Designing a nanobody against single-stranded DNA-binding protein

An exposed tyrosine projects from a strand of the target, single-stranded DNA-binding protein, offering a broad ring for a binder to lie against. Nearby strands carry more aromatic rings, several serines, a lysine and an arginine. The binder is a nanobody of 125 residues, and each chain is numbered sequentially, without an antibody numbering scheme.

Target sequence: MIKLEIVGNLGADAEIKDYNGNKFVSFRVAHSEKWVDRQTGAITTQTIWVSCSLNGDGKGLTEYLKKGTKVFLRGTPNFVTYSSPTTHKIETGVNLFVKEIELCGGRQEQSQNNNDEVKGHPELNGVKPL

Starting nanobody: DVQLVESGGGLVQPGGSLRLSCAASGRIFSNSEMGWFRQAPGKEREFVVAIDRDGTTYDAVSLEGRFTISRDNAKNTVYLQINSLRPEDTAVYYCASRREYPDGGSLFPADFDYWGQGTLVTVSS

Backbone model:
């Protein structure tokens, strides 16, 4: 069994999708890290995107999964490797079948319009992948 | 909204070629990303090829470049050209579409919004 954990931010509002009569919550999460090349002093930022699927309709959590929301996710990863004949780049896509989700932040970060409030962790753990 | 109908499947010999079509009815989105997926018996649906709105194409590395996607926006149609067919290419082939993601998106079935009903390709062994 392989598990993946990520802490990151949603790139857009989550959407509820329907696949063969089964609903799931679909969203993409970015994690970024920065480091400095010791020889050149250049700052490098690497961003990793993960496509996330949470089985079901989110049980009310979806209204809090807005662009920029910070989350902790744990679940089962899946990978696809693809290339472009046009650009000759090889890329790997990462999908996460979410089993555990926690909304991060909130209390100290309420500085603007409160429509972006983050609640604690609803009971969505254990939702099976698609 | 969007309806996708695949056609062109059938029985083919190993080493042969086949061209599948996917007709979109309703509003085809010039800013939509299009893809082909396949599902062999007893397996999960897997990515084959995709084309974004700018014409950039993506293909699964495991398929060794034997699959080519193209689109004709005037006919609201995408195509899948399959070359050098092998028995393991036997599957139901699905056309799919999605809105463009700002980060380019990943190429998983869950990332796509609309699906056709599929067309069967059988490669004799």
């Amino acid at each position: 069994m392989i598990k993946l954990e990520i802490v990151g931010n949603l790139g857009a509002d989550a959407e509820i999708k329907d696949y063969n009569g089964n609903k799931f919550v679909s969203f993409r999460v970015a994690h970024s890290e920065k480091w400095v090349d010791r020889q050149t002093g250049a700052i490098t930022t690497q961003t990793i995107w993960v496509s996330c699927s949470l089985n079901g309709d989110g049980k009310g959590l979806t209204e809090y999964l807005k662009k920029g929301t910070k989350v902790f996710l744990r679940g089962t990863p899946n990978f696809v490797t693809y290339s472009s004949p046009t650009t000759h780049k090889i890329e790997t896509g990462v999908n996460l079948f979410v089993k555990e989700i926690e909304l991060c932040g909130g209390r100290q970060e309420q500085s603007q319009n409160n429509n972006d409030e983050v609640k604690g962790h609803p009971e969505l753990n254990g939702v099976k992948p698609l | 909204d969007v309806q996708l109908v695949e056609s062109g499947g059938g029985l083919v010999q190993p080493g042969g070629s086949l061209r599948l079509s996917c007709a979109a009815s309703g509003r085809i989105f010039s800013n939509s990303e299009m893809g082909w997926f396949r599902q062999a018996p007893g397996k999960e649906r897997e990515f084959v090829v995709a084309i974004d709105r700018d014409g950039t194409t993506y293909d699964a590395v495991s398929l060794e470049g034997r699959f080519t996607i193209s689109r004709d926006n005037a006919k609201n149609t995408v195509y899948l050209q399959i070359n050098s067919l092998r028995p393991e290419d036997t599957a139901v082939y699905y056309c799919a579409s999605r809105r463009e993601y700002p980060d380019g998106g990943s190429l998983f079935p869950a990332d796509f919004d609309y699906w056709g009903q599929g067309t069967l390709v059988t490669v004799s062994s």

All structures and outcomes described here are computed predictions about the interface, not measurements.

At the start, the nanobody's CDR2 loop and adjoining framework run alongside target residues Thr81 to Ser84, which include that tyrosine, Tyr82. Its long CDR3 loop spreads across the strands, reaching target Lys17, Arg28, Ser51 and Asn95. Each candidate makes one or more replacements in the best design so far.

1. Predicted affinity for arginine 99 to glutamine, tyrosine 101 to phenylalanine and aspartate 111 to serine is severely compromised. In the starting binder, Arg99 grazes target Glu15, Tyr101 hydrogen-bonds to target Lys17 and rests on target Arg28, and Asp111 hydrogen-bonds to target Ser51. The candidate has no reliable bound structure. Removing a hydroxyl and a negative charge near basic target residues may be costly, but the three effects cannot be separated. The starting design is retained.

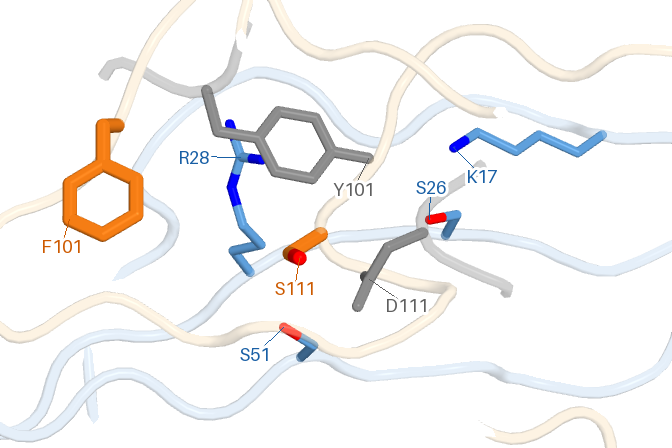
Aspartate 111 to serine and tyrosine 101 to phenylalanine, with old side chains gray, new ones orange, and target Lys17, Ser26, Arg28 and Ser51 blue. These views use one predicted model apiece and draw its polar contacts as dashes; the text counts only contacts that most of the models share.

2. If the binder is given leucine 107 to phenylalanine, it is expected to bind the target better. Both side chains lie against target Tyr82, and a flat aromatic ring probably meets the tyrosine more fully than branched leucine can. The gain comes despite the loss of a side-chain hydrogen bond from binder Asp59 to target Ser83. Phe107 is carried forward.

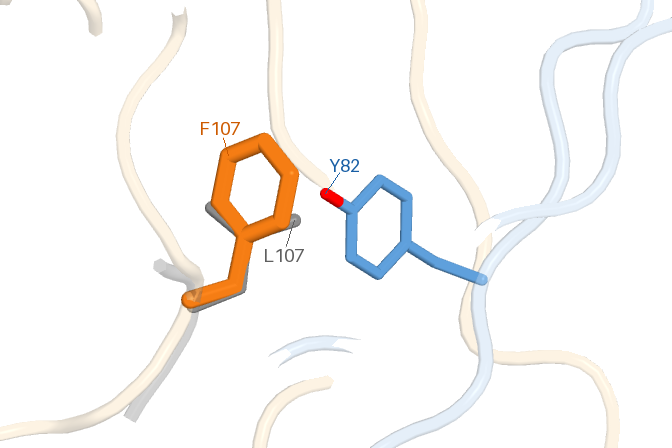
Leucine 107 to phenylalanine beside target Tyr82.

3. For the variant with aspartate 103 to alanine, aspartate 111 to tyrosine and phenylalanine 112 to tyrosine, the computed strength of binding shrinks sharply. In the best design so far, both aspartates form salt bridges with target Arg28, while binder Phe112 only brushes target Lys17. The candidate cannot be placed on the target with confidence. Depriving the arginine of its acidic partners is a plausible cause, as is added bulk at position 111. None of the replacements is kept.

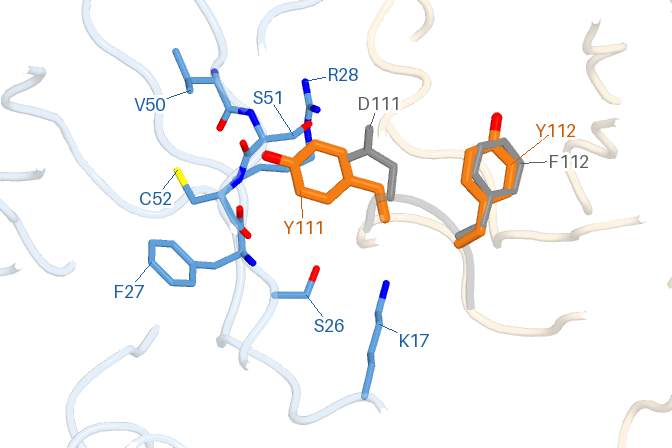
Aspartate 111 to tyrosine and phenylalanine 112 to tyrosine, overlaid on the earlier pose near target Lys17, Ser26, Arg28 and Ser51.

4. Introduced into the binder, arginine 53 to tryptophan gives a predicted affinity that is compromised. Neither side chain at this CDR2 position makes lasting contact with the target. Elsewhere, binder Gly104 and Gly105 gain backbone hydrogen bonds to target Arg28 and Tyr82, respectively, so the contacts do not explain the decline. The candidate is set aside.

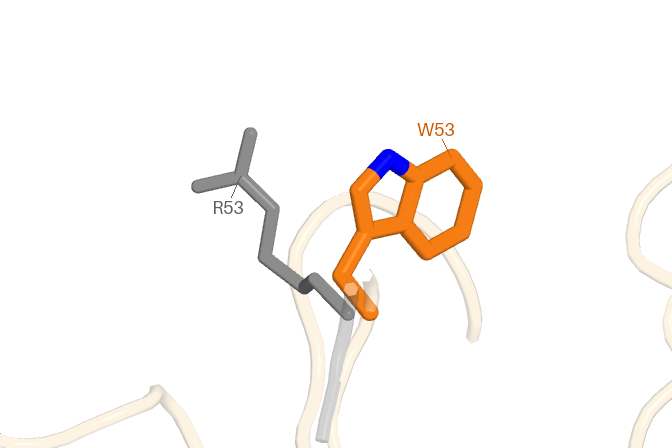
Arginine 53 to tryptophan, with the old binder overlaid on the new pose and no target residue close enough to draw.

5. According to the prediction, phenylalanine 29 to serine, alanine 110 to proline and phenylalanine 112 to tyrosine make the binder better at holding the target. Position 29, in CDR1, has no steady contact, and position 112 still only brushes target Lys17. Pro110 gives up alanine's backbone hydrogen bonds to target Lys17 and Ser26, but stays against target Phe24 and reaches target Ser53. Hydrogen bonds appear elsewhere, including one from binder Ser106 to target Ser51, while binder Phe108 leaves target Asn78, Phe79 and Val80. Proline may stiffen CDR3 in a useful shape, although its contribution is not isolated. All three replacements are carried forward.

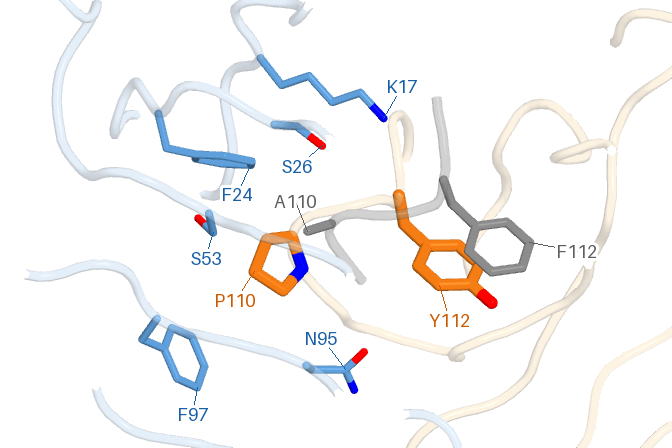
Alanine 110 to proline and phenylalanine 112 to tyrosine near target Lys17, Phe24, Ser26 and Ser53.

6. Modelled affinity for aspartate 103 to glutamate, serine 106 to asparagine and phenylalanine 107 to asparagine is greatly reduced. Beforehand, binder Asp103 pairs with target Arg28, binder Ser106 hydrogen-bonds to target Arg28, Ser51 and Asn95, and binder Phe107 covers target Tyr82. No dependable pose emerges afterward. Enlarging two polar side chains while removing a ring may spoil the loop's fit in several places. The candidate is discarded.

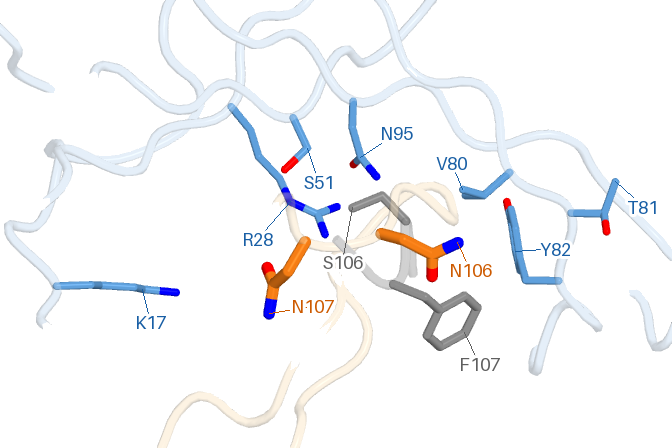
Serine 106 to asparagine and phenylalanine 107 to asparagine near target Arg28, Ser51, Tyr82 and Asn95.

7. Given glutamate 33 to glutamine and arginine 53 to tryptophan, the binder is predicted to bind the target better. Neither position contacts the target steadily before or after, and some contacts with target Tyr82, Ser83 and Ser84 are lost, so the interface offers no clear explanation. Tryptophan alone is unfavorable in candidate 4; the difference could come from Gln33 or from the replacements adopted in between. Both Gln33 and Trp53 are carried forward.

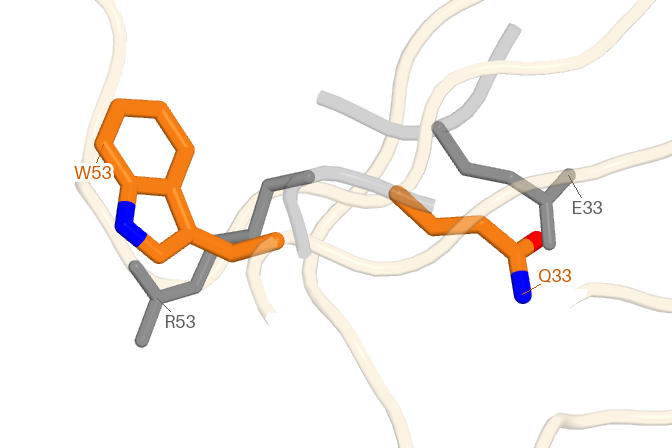
Glutamate 33 to glutamine and arginine 53 to tryptophan, with no target residue near enough to show.

8. For the variant with asparagine 31 to aspartate and proline 109 to lysine, the predicted strength of binding falls steeply. Position 31 has no stable contact in either form. Binder Pro109 rests against target Tyr19, whereas lysine finds no lasting partner, and binder Arg45 loses its contact with the same ring. Proline may supply both a compact nonpolar surface and a suitable bend in the loop, though the new charge at position 31 could also matter. Neither replacement is kept.

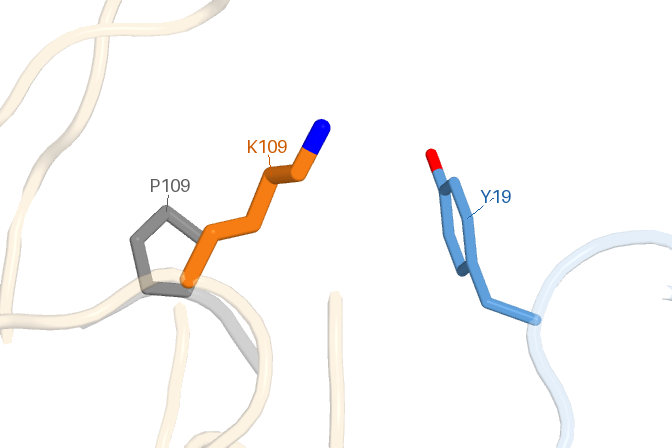
Proline 109 to lysine beside target Tyr19.

9. Introduced alone, serine 106 to valine gives a lower computed affinity. The serine fits against target Gly93 and hydrogen-bonds to target Ser51 and Asn95, engaging the latter through its backbone too. Valine, branched and lacking a hydroxyl, merely skims this patch, and a new hydrogen bond from binder Tyr101 to target Lys17 does not compensate. The site appears to suit a small polar side chain, and Ser106 stays.

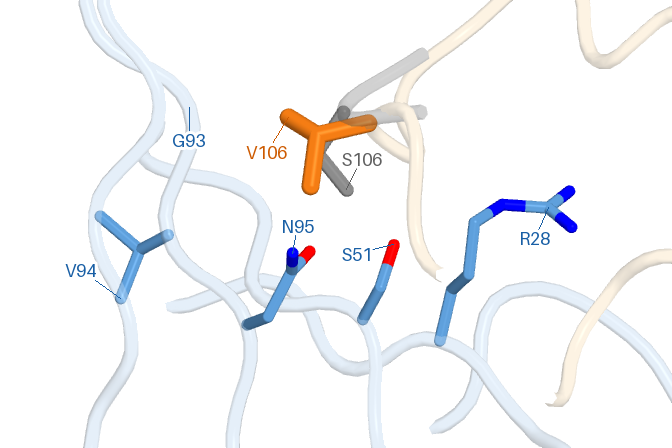
Serine 106 to valine near target Arg28, Ser51, Gly93, Val94 and Asn95.

10. According to the prediction, tyrosine 58 to methionine and phenylalanine 108 to serine make the binder far worse at holding the target. Methionine preserves tyrosine's contact with target Tyr82. Binder Phe108, however, spans target Ser51 to Ser53 and Asn95 to Phe97, and serine reaches only Asn95 of that surface. Losing a ring that bridges two strands is the likelier cause, although the replacements are not tested separately. The candidate is dropped.

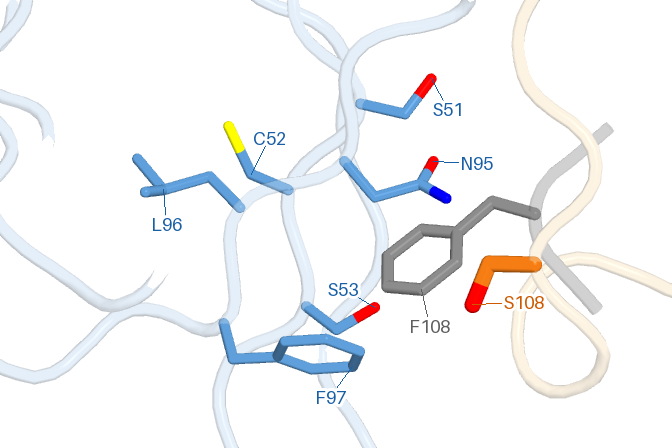
Phenylalanine 108 to serine with target Ser51, Cys52, Ser53, Asn95, Leu96 and Phe97.

11. Predicted affinity for threonine 57 to tryptophan, tyrosine 101 to serine and phenylalanine 108 to valine is heavily compromised. In the best design so far, the threonine's backbone bonds to target Ser84, the tyrosine leans on target Arg28, and the phenylalanine covers its broad patch. The new complex is too uncertain for contacts to be assigned. Valine may be too small to stand in for the ring, consistent with candidate 10, but the other replacements could contribute. None is retained.

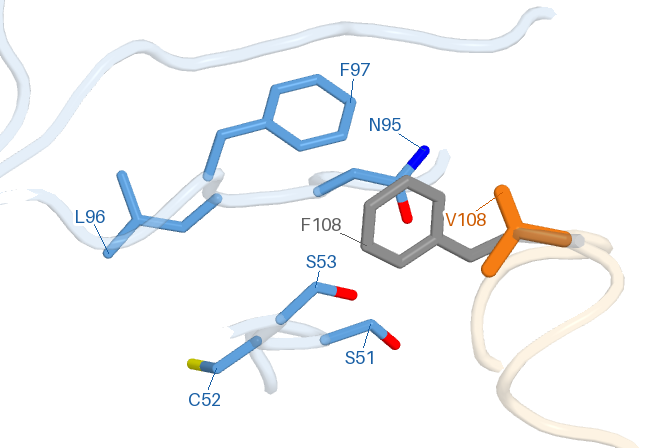
Phenylalanine 108 to valine with target Ser51 to Ser53 and Asn95 to Phe97.

12. If the binder is given threonine 57 to serine, tyrosine 58 to asparagine and proline 102 to threonine, it is expected to bind about as well as before. Ser57 keeps the hydrogen bond to target Ser84, understandably for a backbone interaction. Asn58 still meets target Tyr82, position 102 remains without a steady partner, and binder Asp59 regains its side-chain bond to target Ser83. An aromatic ring therefore seems dispensable at position 58. With no clear gain, the best design so far is unchanged.

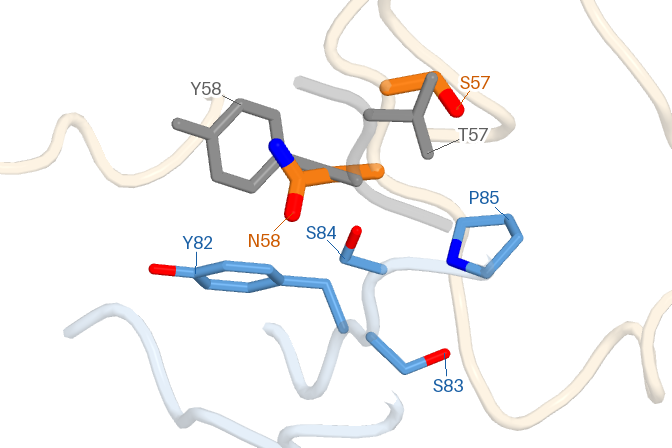
Threonine 57 to serine and tyrosine 58 to asparagine along target Tyr82, Ser83, Ser84 and Pro85.

13. For the variant with tyrosine 58 to glutamine, glycine 105 to serine and serine 106 to asparagine, the modelled strength of binding shrinks. Gln58 stays against target Tyr82, and position 105 remains a marginal contact. Asn106 keeps bonds to target Ser51 and, through its own backbone, target Asn95, but trades serine's side-chain bond to the latter for bonds to the backbone of target Trp49 and Val94. These contacts do not readily explain the loss; crowding or reduced flexibility without glycine might. The candidate is not adopted.

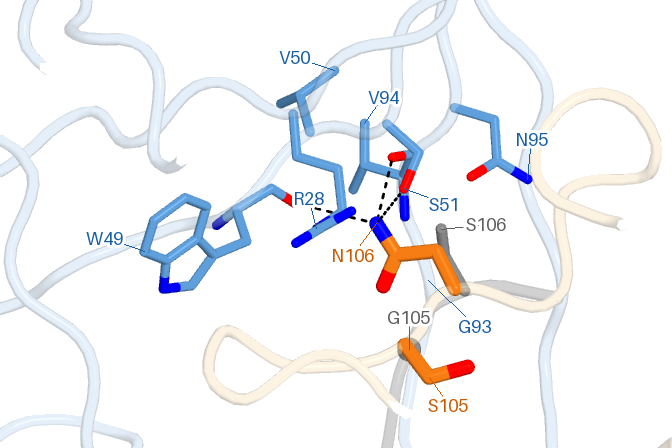
Serine 106 to asparagine and glycine 105 to serine near target Trp49, Ser51, Gly93, Val94 and Asn95.

14. Introduced together, serine 106 to aspartate, proline 110 to isoleucine and aspartate 113 to glycine give a much poorer predicted affinity. Asp106 exchanges serine's hydrogen bonds for a salt bridge with target Arg28. Ile110 touches target Phe24 but no longer target Ser53. Gly113 removes a possible repulsion from target Glu15, along with a salt bridge to target Lys17. The binder shifts, and its Thr57 loses the backbone bond to target Ser84. The new charge pair apparently cannot offset these losses, and the candidate is discarded.

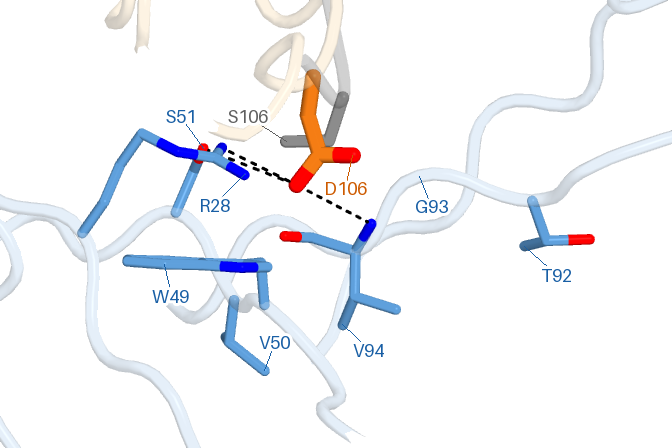
Serine 106 to aspartate near target Arg28, Trp49, Ser51 and Gly93.

15. According to the prediction, tyrosine 101 to tryptophan, serine 106 to phenylalanine and proline 109 to tyrosine leave the binder much less able to hold the target. Trp101 loses touch with target Arg28, Phe106 retains only the contact with target Gly93, and Tyr109 leaves target Tyr19 to graze target Phe97. The binder again moves and loses its bond to target Ser84. Together, these larger rings probably keep CDR3 from seating closely. None is kept.

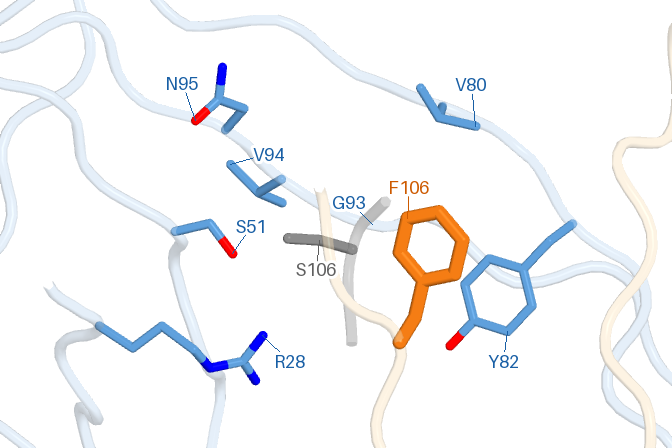
Serine 106 to phenylalanine near target Arg28, Ser51, Tyr82, Gly93 and Asn95.

16. Computed affinity for arginine 99 to lysine, tyrosine 101 to proline and proline 110 to isoleucine is essentially unaltered. Lys99 loses arginine's salt bridge to target Glu15 and its contact with target Lys128, and Pro101 does not reach target Arg28. Ile110 keeps target Phe24 and Ser53 and adds target Tyr19. Either the lost contacts matter little or the new packing balances them. The result also suggests that isoleucine alone does not account for the decline in candidate 14. The replacements are not carried forward.

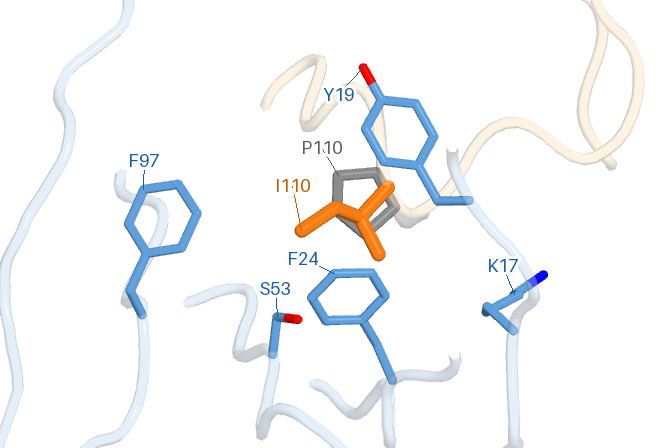
Proline 110 to isoleucine near target Lys17, Tyr19, Phe24, Ser53 and Phe97.

The best design overall is candidate 7, which differs from the start by Ser29, Gln33, Trp53, Phe107, Pro110 and Tyr112. It is predicted to bind far better than the starting nanobody, with moderate confidence in the modelled interface.

Final nanobody: DVQLVESGGGLVQPGGSLRLSCAASGRISSNSQMGWFRQAPGKEREFVVAIDWDGTTYDAVSLEGRFTISRDNAKNTVYLQINSLRPEDTAVYYCASRREYPDGGSFFPPDYDYWGQGTLVTVSS

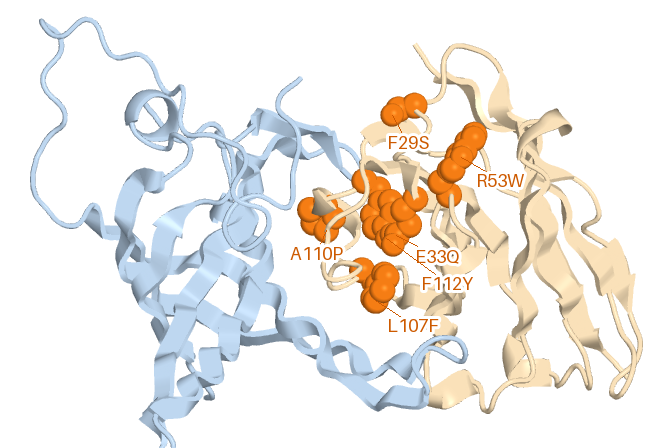
The final complex, with the target pale blue, the binder pale orange and the side chains that differ from the start as orange spheres.

For this target, the predictions favor a CDR3 with a small polar residue followed by two aromatic rings. Binder Ser106 hydrogen-bonds to target Ser51 and Asn95, binder Phe107 lies against target Tyr82, and binder Phe108 spans the strands bearing target Cys52 and Leu96. Single replacements support the first two preferences, while the third rests on combined changes. Nonpolar residues come next in the loop: proline at 109 against target Tyr19, and proline or perhaps isoleucine at 110 against target Phe24.

Around this core, the predictions favor keeping binder Asp103, Asp111 and Asp113 near target Arg28, Ser51 and Lys17, although none is tested alone. Binder Thr57, Asp59 and Val61 hold the strand bearing target Tyr82 through backbone hydrogen bonds, and binder positions 57, 58, 99, 101 and 102 tolerate some variation. The changes to avoid are enlarging position 106, shrinking position 108, giving up Pro109 and stripping CDR3 of its acidic side chains.